# Tuning a minibinder against POP5, one step at a time

The target was ribonuclease P/MRP protein subunit POP5 from Decapoda, and the starting design was a 64-residue minibinder. All structures and binding effects here are computed predictions, so experiments might show something different.

Target sequence: MVRCKRRYFVVEVVPEKSLDLTWYGLKNAIVDTVRRLHGDFGVAATTLGFQIKYCNADTLIAFISSTRGPHQLIAMALPHIKTILNQPVVVRTLHLAASMRHGFLFVKKHHEEKIQELEGKLKTHAEKEHWQHVKKKPYLR

Starting design: NSGQPDPDSDDDSEYDRKDRAEFQAYMEKVILEYMKMIEVAKFYGLLEDPEFRLKLRIVERAEQ

Here is the predicted structure of the unmutated complex.
């Protein structure tokens, strides 16, 4: 049996206010947007292969898989999402990958770049030294 | 209540399950690293800088 190829989205959710992002909130927003743009036929075409592999309110990053082909309807829907859980958002597709490993490697690079940018906003010597100290410290919650 | 994925349904291969587990562990480290940056940022008043808050938005949500 021929296995269907898959596509993987790395998605960032940018809310205006605090958002308790959940996988079902994101899934519902995507499905509703696909319905708005492509009708019930579009929803049926995407539903069986569509999965949210990771979604976290602390990172606001989601990792989504879909069957190749129908994934194009999801790709078109993502930038048109207006709200998640009744909160205004901007949804950005950061990366579209052909494998889970490549999507994972992108997220690692994305985080490393983001931390470097935040480090660059530390202006004073005291700020930079404090961050270097805290960064090396084991921190468990 | 969770940030966990859809508990669904596609059987991942053993290879894919290992990648997913590694990814989830990495993202937990990401969260901890952001909490460290928030601690430093609070100490120096950097959370009042709009550009800094925008970059940090991923972990800022609990201030309310």
């Amino acid at each position: 049996m021929v296995r269907c190829k898959r596509r993987y989205f790395v998605v960032e959710v940018v809310p205006e206010k605090s958002l308790d992002l959940t996988w079902y909130g994101l899934k519902n927003a995507i499905v509703d947007t696909v319905r708005r743009l492509h009708g019930d036929f579009g929803v049926a075409a995407t539903t069986l292969g569509f999965q949210i592999k990771y979604c976290n309110a602390d990172t606001l990053i989601a990792f989504i898989s879909s069957t190749r082909g129908p994934h194009q309807l999801i790709a078109m829907a993502l930038p048109h999402i207006k709200t998640i859980l009744n909160q205004p958002v901007v949804v950005r597709t950061l990366h579209l990958a052909a494998s889970m490993r490549h999507g994972f490697l992108f997220v690692k690079k994305h985080h490393e770049e983001k931390i470097q940018e935040l480090e660059g906003k530390l202006k004073t010597h005291a700020e930079k030294e404090h961050w270097q100290h805290v960064k090396k410290k084991p921190y468990l919650r | 209540n969770s940030g966990q994925p859809d508990p669904d349904s596609d059987d991942d291969s053993e290879y894919d399950r290992k990648d997913r587990a590694e990814f989830q562990a990495y993202m937990e480290k990401v969260i901890l690293e952001y909490m460290k940056m928030i601690e430093v940022a609070k100490f120096y008043g950097l959370l009042e800088d709009p550009e800094f808050r925008l970059k940090l938005r991923i972990v800022e949500r609990a201030e309310q």

The binder had an acidic loop followed by two helices. Along the long first helix, its Phe23, Tyr26 and Met27 covered a patch including the target's Tyr54, Phe104 and Val107, while its Met37, Val40 and Tyr44 lay around the target's His130 and Trp131. The second helix brought the binder's Phe52 against the target's Leu118.

Each step below changed the running best, beginning with this design.

## 1. E33D

The binder's Glu33, in the first helix, hydrogen-bonded to the target's His111 and touched Ile115 and Trp131. With E33D, predicted affinity improved.

The shorter aspartate kept the hydrogen bond and settled against His111, giving up the other contacts. It may have held the same partner with less flexibility to lose. E33D was carried forward.

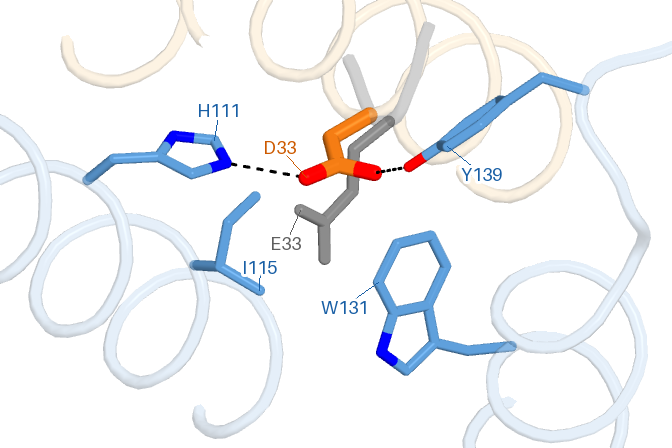
E33D near the target's His111, Ile115 and Trp131, with the old side chain gray, the new one orange and target residues blue. The close-ups each come from a single predicted structure, whose polar contacts are dashed; only those that persist from model to model count as bonds in the text.

## 2. I31Q and L56E

The binder's Ile31 rested on the target's Asp58 and Thr59, and its Leu56, in the second helix, on Leu118. Together, I31Q and L56E were expected to lower affinity.

Gln31 hydrogen-bonded to the target's Tyr54, Glu56 found no lasting partner, and the binder shifted. Making hydrophobic contacts polar probably hurt, though neither change was tested alone.

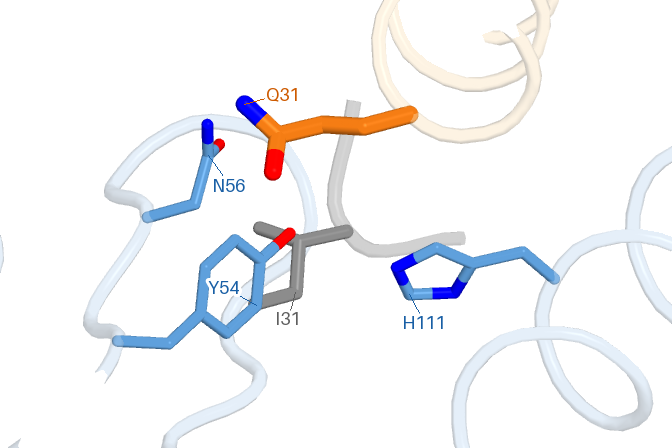
I31Q near the target's Tyr54, Asn56 and His111, with the old binder laid onto the new pose.

## 3. R20Q and R61H

The binder's Arg20 lay against the target's similarly charged Lys53, while its Arg61 formed a salt bridge with Asp58. With R20Q and R61H, predicted binding was comparable to the running best.

Gln20 hydrogen-bonded to the backbone of the target's Lys53, but His61 only grazed Ser18 and Asp58. Relieving a repulsion may have offset losing an attraction. Neither change was kept.

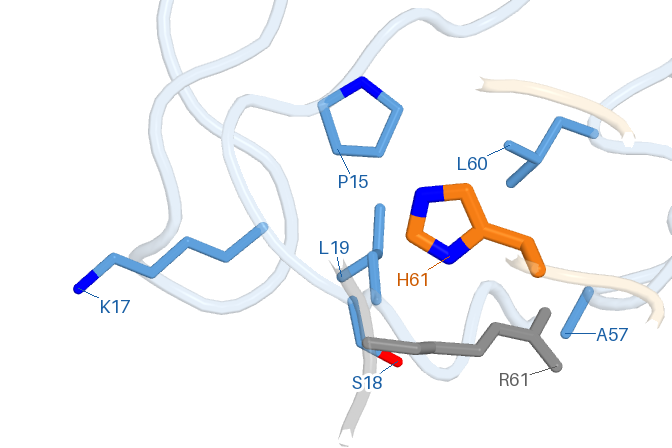
R61H near the target's Ser18, Leu19 and Ala57, with the old binder laid onto the new pose.

## 4. R57I

In the running best, the second helix's Arg57 merely brushed the target's Val14. After R57I, predicted affinity held steady.

Isoleucine leaned on the target's Leu60, apparently trading one minor contact for another. Arginine stayed.

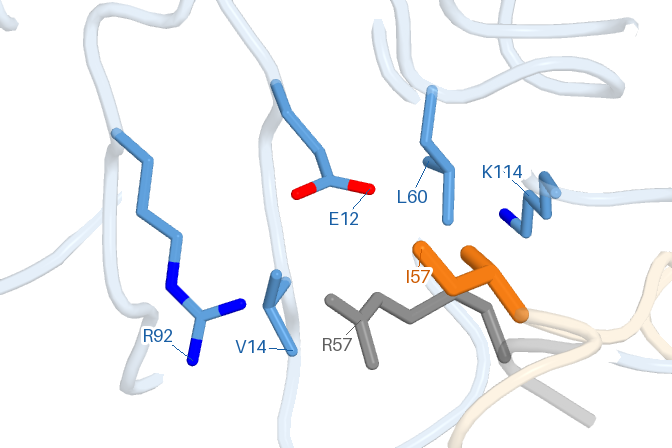
R57I near the target's Glu12, Val14 and Leu60.

## 5. D19L and L54E

The binder's Asp19, early in the first helix, touched the target's Met100 and formed a salt bridge with Arg101. Its Leu54 had no consistent partner. D19L and L54E together were expected to raise affinity.

Leu19 nestled against the target's Met100, Arg101 and Phe104, while Glu54 remained unengaged. Broader hydrophobic contact plausibly outweighed the lost salt bridges, here and elsewhere, but the credit belongs to the pair. Both were carried forward.

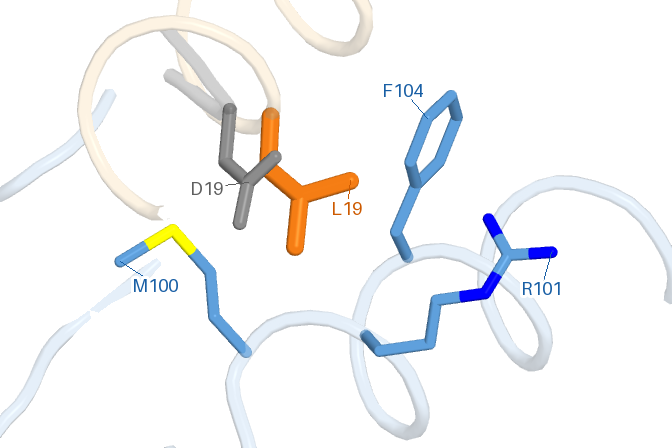
D19L near the target's Met100, Arg101 and Phe104.

## 6. F23M

The binder's Phe23 sat among the target's Tyr54, Phe63, Phe104 and Val107. With F23M, the design was predicted to bind far more strongly than the running best.

Methionine kept the aromatic neighbors and reached Met100 instead of Val107. Nearby, the binder's Asp16 and Glu22 gained salt bridges to the target's Lys53 and Arg101, and its Gln24 hydrogen-bonded to Tyr54. A flexible chain may have let the helix seat better than a rigid ring did. F23M was carried forward.

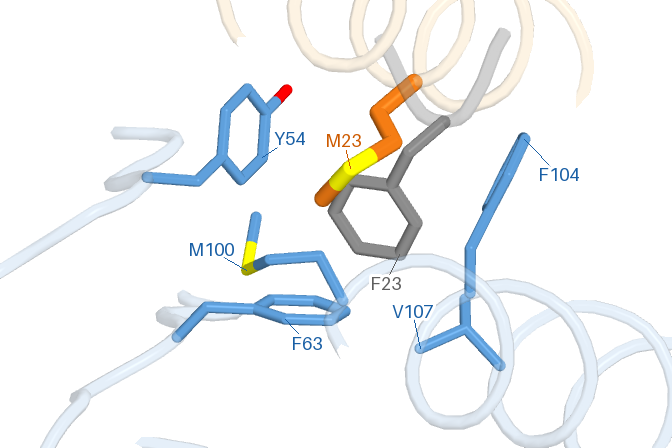
F23M among the target's Tyr54, Phe63, Met100, Phe104 and Val107.

## 7. D16E

The binder's Asp16, in the first helix, paired with the target's Lys53. With D16E, predicted affinity fell sharply.

Glutamate preserved that salt bridge and also touched the target's Met100, while the binder's Gln24 lost its hydrogen bonds. The extra length may have nudged the helix, but the contacts do not explain so large a drop.

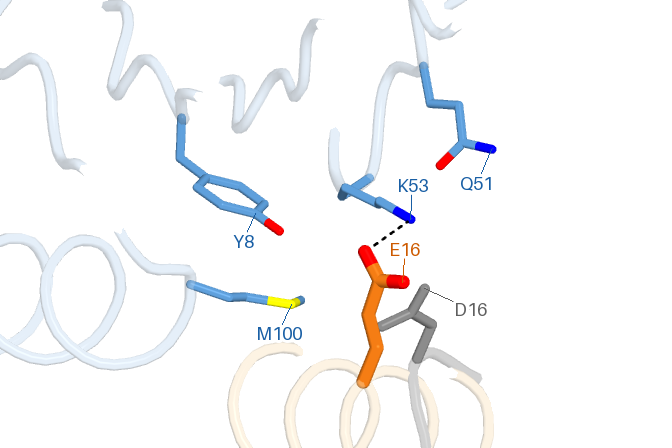
D16E near the target's Gln51, Lys53 and Met100.

## 8. Q24M

The binder's Gln24 hydrogen-bonded to Tyr54 and Asn56 on a target strand. Q24M was expected to lower affinity greatly.

Methionine simply rested on Tyr54. The binder's Asp16 and Glu22 lost their salt bridges, and its Met23 left the target's Met100, suggesting that a nonpolar residue here unsettled its neighbors.

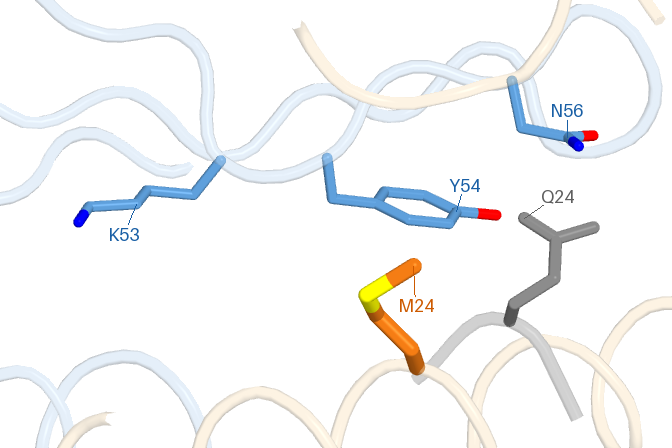
Q24M near the target's Lys53, Tyr54 and Asn56.

## 9. M37V

The binder's Met37 reached from the first helix to the target's Leu118, Glu119 and Trp131. The M37V design was modelled as a far weaker binder than the running best.

Valine retained Leu118 and Trp131 but lost Glu119, and contacts around the binder's Met23 loosened too. Short, branched and less comfortable in a helix, valine probably filled this space poorly.

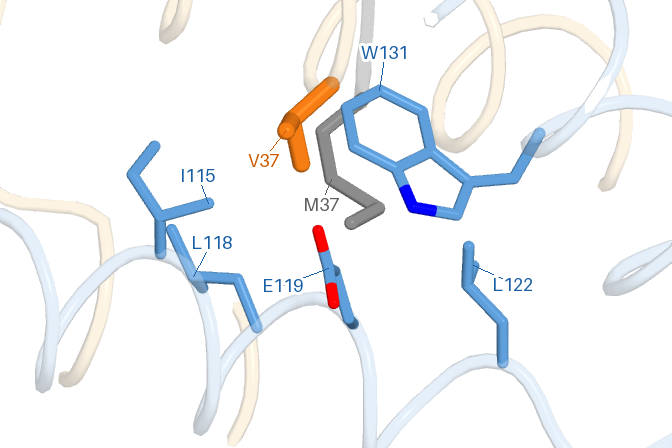
M37V near the target's Leu118, Glu119 and Trp131.

## 10. F52H

The binder's Phe52, in the second helix, lay against the target's Leu118 and Lys121. After F52H, predicted affinity worsened dramatically.

The variant could not be placed reliably on the target, so its contacts are unknown. A smaller, more polar ring may have been a poor match for leucine and the hydrocarbon stem of lysine.

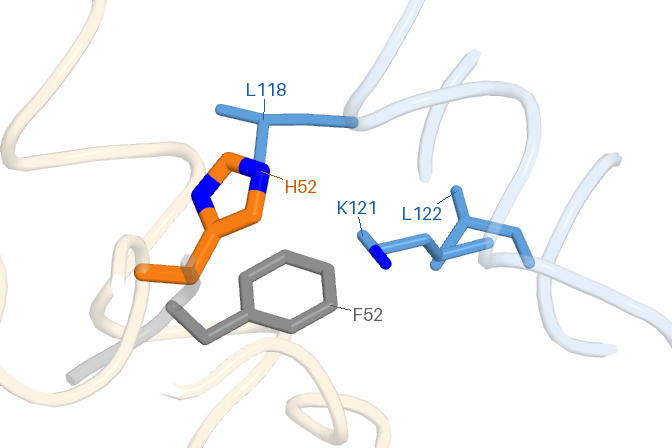
F52H near the target's Leu118, Lys121 and Leu122, with the variant laid onto the earlier design's pose.

## 11. Q24E

This step returned to the binder's Gln24, the hydrogen-bonding partner of the target's Tyr54 and Asn56. Q24E was expected to leave affinity about intact.

Like methionine, glutamate touched Tyr54 without either hydrogen bond, so losing those bonds cannot alone explain step 8. Staying polar may have mattered more. Glutamine was retained.

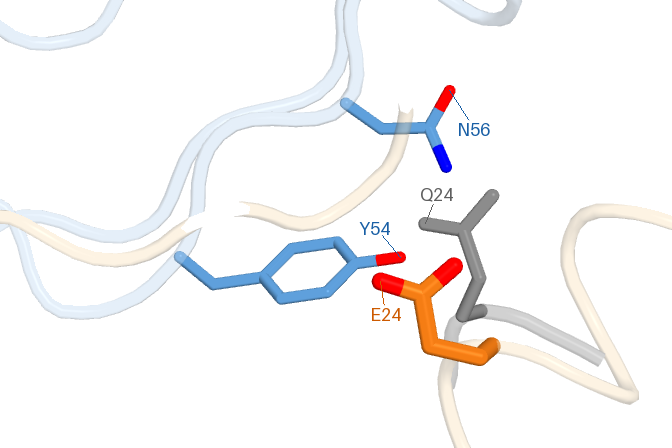
Q24E near the target's Tyr54 and Asn56.

## 12. Y44D

At the first helix's far end, the binder's Tyr44 lay across the target's Ala126, Glu127 and His130, hydrogen-bonding to His130 and the Ala126 backbone. With Y44D, predicted binding was weaker than for the running best.

Aspartate touched the target's Leu122 and hydrogen-bonded to the Lys123 backbone, but sat beside the negatively charged Glu127. Repulsion and the missing ring likely both contributed.

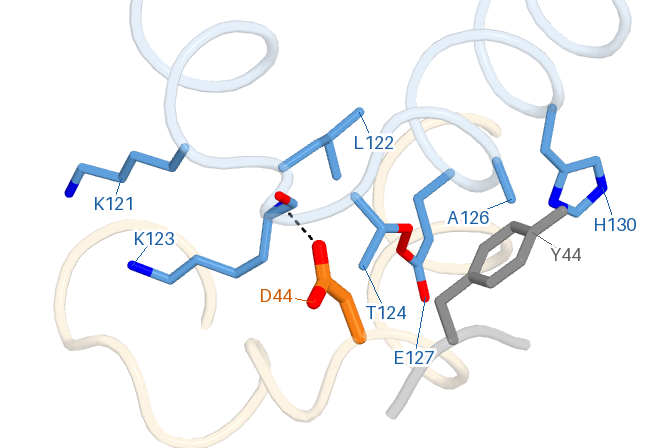
Y44D near the target's Lys123, Ala126, Glu127 and His130.

## 13. D8G and F52S

The binder's Asp8, in the opening loop, skimmed the target's Cys4, Lys5 and Arg6, while its Phe52 covered Leu118 and Lys121. With D8G and F52S, predicted affinity dropped steeply.

Neither new residue held a contact, and the binder moved, loosening the grip of its Leu19 and Met23. Step 10 makes the lost phenylalanine the likelier cause, although glycine may have contributed.

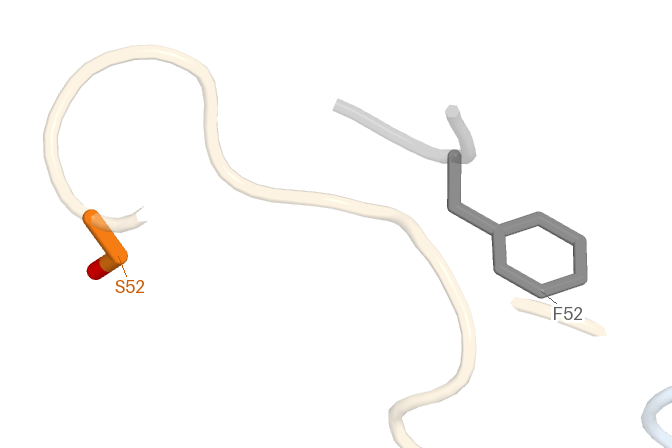
F52S, with the old binder laid onto the new pose and no target residue near enough to draw.

## 14. S9Y and Y34F

The binder's loop residue Ser9 lightly touched the target's Arg6 and Tyr8, and its helical Tyr34 pressed against His111 and Ile115. S9Y and Y34F together were expected to reduce affinity severely.

Tyr9 only brushed the target's Gln51, while Phe34 kept its neighbors and added Lys114 and Leu118. The binder's Asp16, Met23 and Gln24 all lost contacts. The local packing does not explain the drop, and neither change can be singled out.

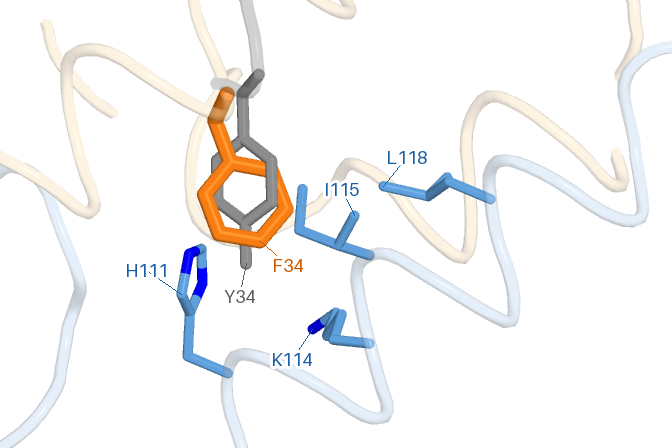
Y34F near the target's His111, Lys114, Ile115 and Leu118.

## 15. Y26F

The binder's Tyr26 lay along a target helix, touching Phe104, Lys108 and His111. The Y26F design was predicted to bind more weakly than the running best.

Phenylalanine kept those contacts and added Val107, while the binder's Glu51 lost a salt bridge to the target's Lys114. The hydroxyl may have suited these partly polar surroundings, though it had no evident hydrogen-bonding partner.

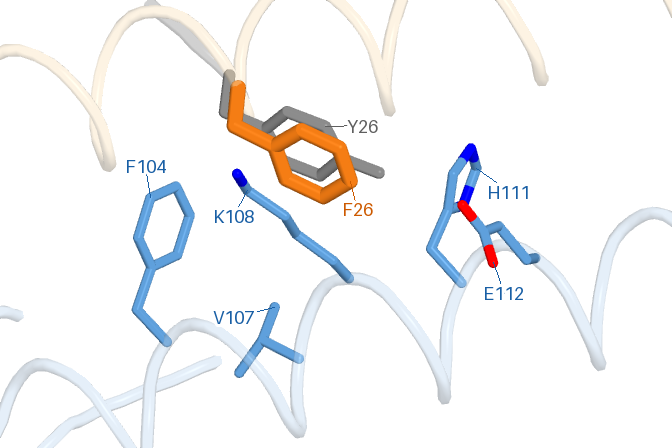
Y26F near the target's Phe104, Val107, Lys108 and His111.

## 16. A25E

The binder's Ala25, in the first helix, made no sustained contact with the target. With A25E, predicted affinity was essentially unchanged.

Glutamate found no partner either, probably because it faced solvent. The change was not kept.

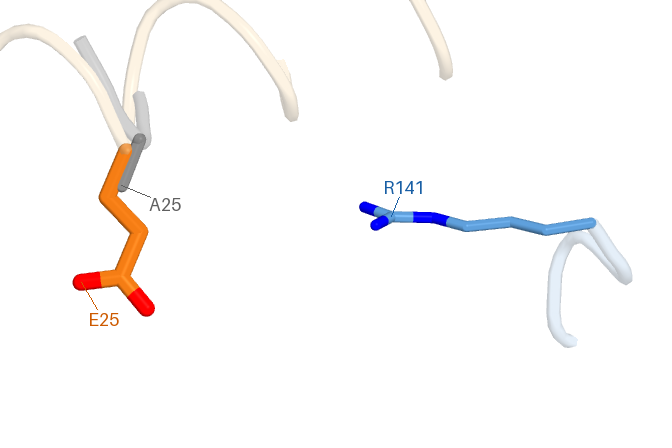
A25E with the target's Arg141.

## The final design

The overall best came from step 6 and carried E33D, D19L, L54E and F23M. It was predicted to bind far better than the start, with a confidently modelled interface.

Final sequence: NSGQPDPDSDDDSEYDRKLRAEMQAYMEKVILDYMKMIEVAKFYGLLEDPEFREKLRIVERAEQ

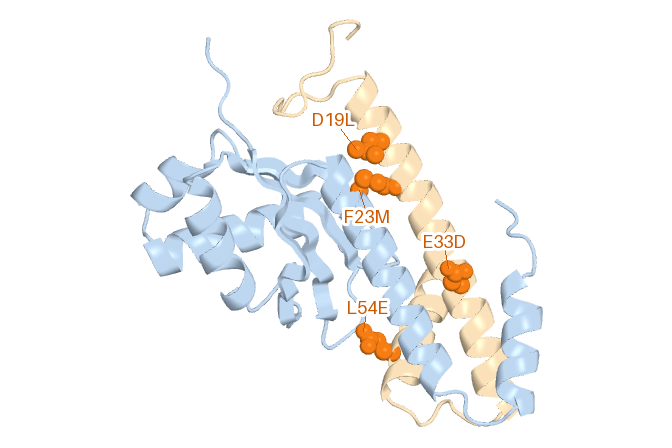
The final complex, with the target pale blue, the binder pale orange and side chains that differ from the start as orange spheres.

## What POP5 wants from a binder

The predictions favor a long helix with well-fitted hydrophobic side chains. Near the target's Tyr54, Met100 and Phe104, they prefer methionine to phenylalanine at binder position 23. Leucine at 19 also appears suitable, though it was tested only alongside L54E. Around the target's Leu118, they favor the reach of the binder's Met37 and the nonpolar ring of its Phe52.

Elsewhere on the binder, they favor short aspartates at 16 and 33, facing the target's Lys53 and His111, a polar residue at 24, and tyrosines at 26 and 44. Positions 25 and 57 tolerated the changes tried.

The changes to avoid are shrinking the binder's hydrophobic anchors or making them polar, and placing an acid beside the target's Glu127. Even conservative swaps deserve caution, since D16E and Y26F each added a local contact yet lowered predicted affinity.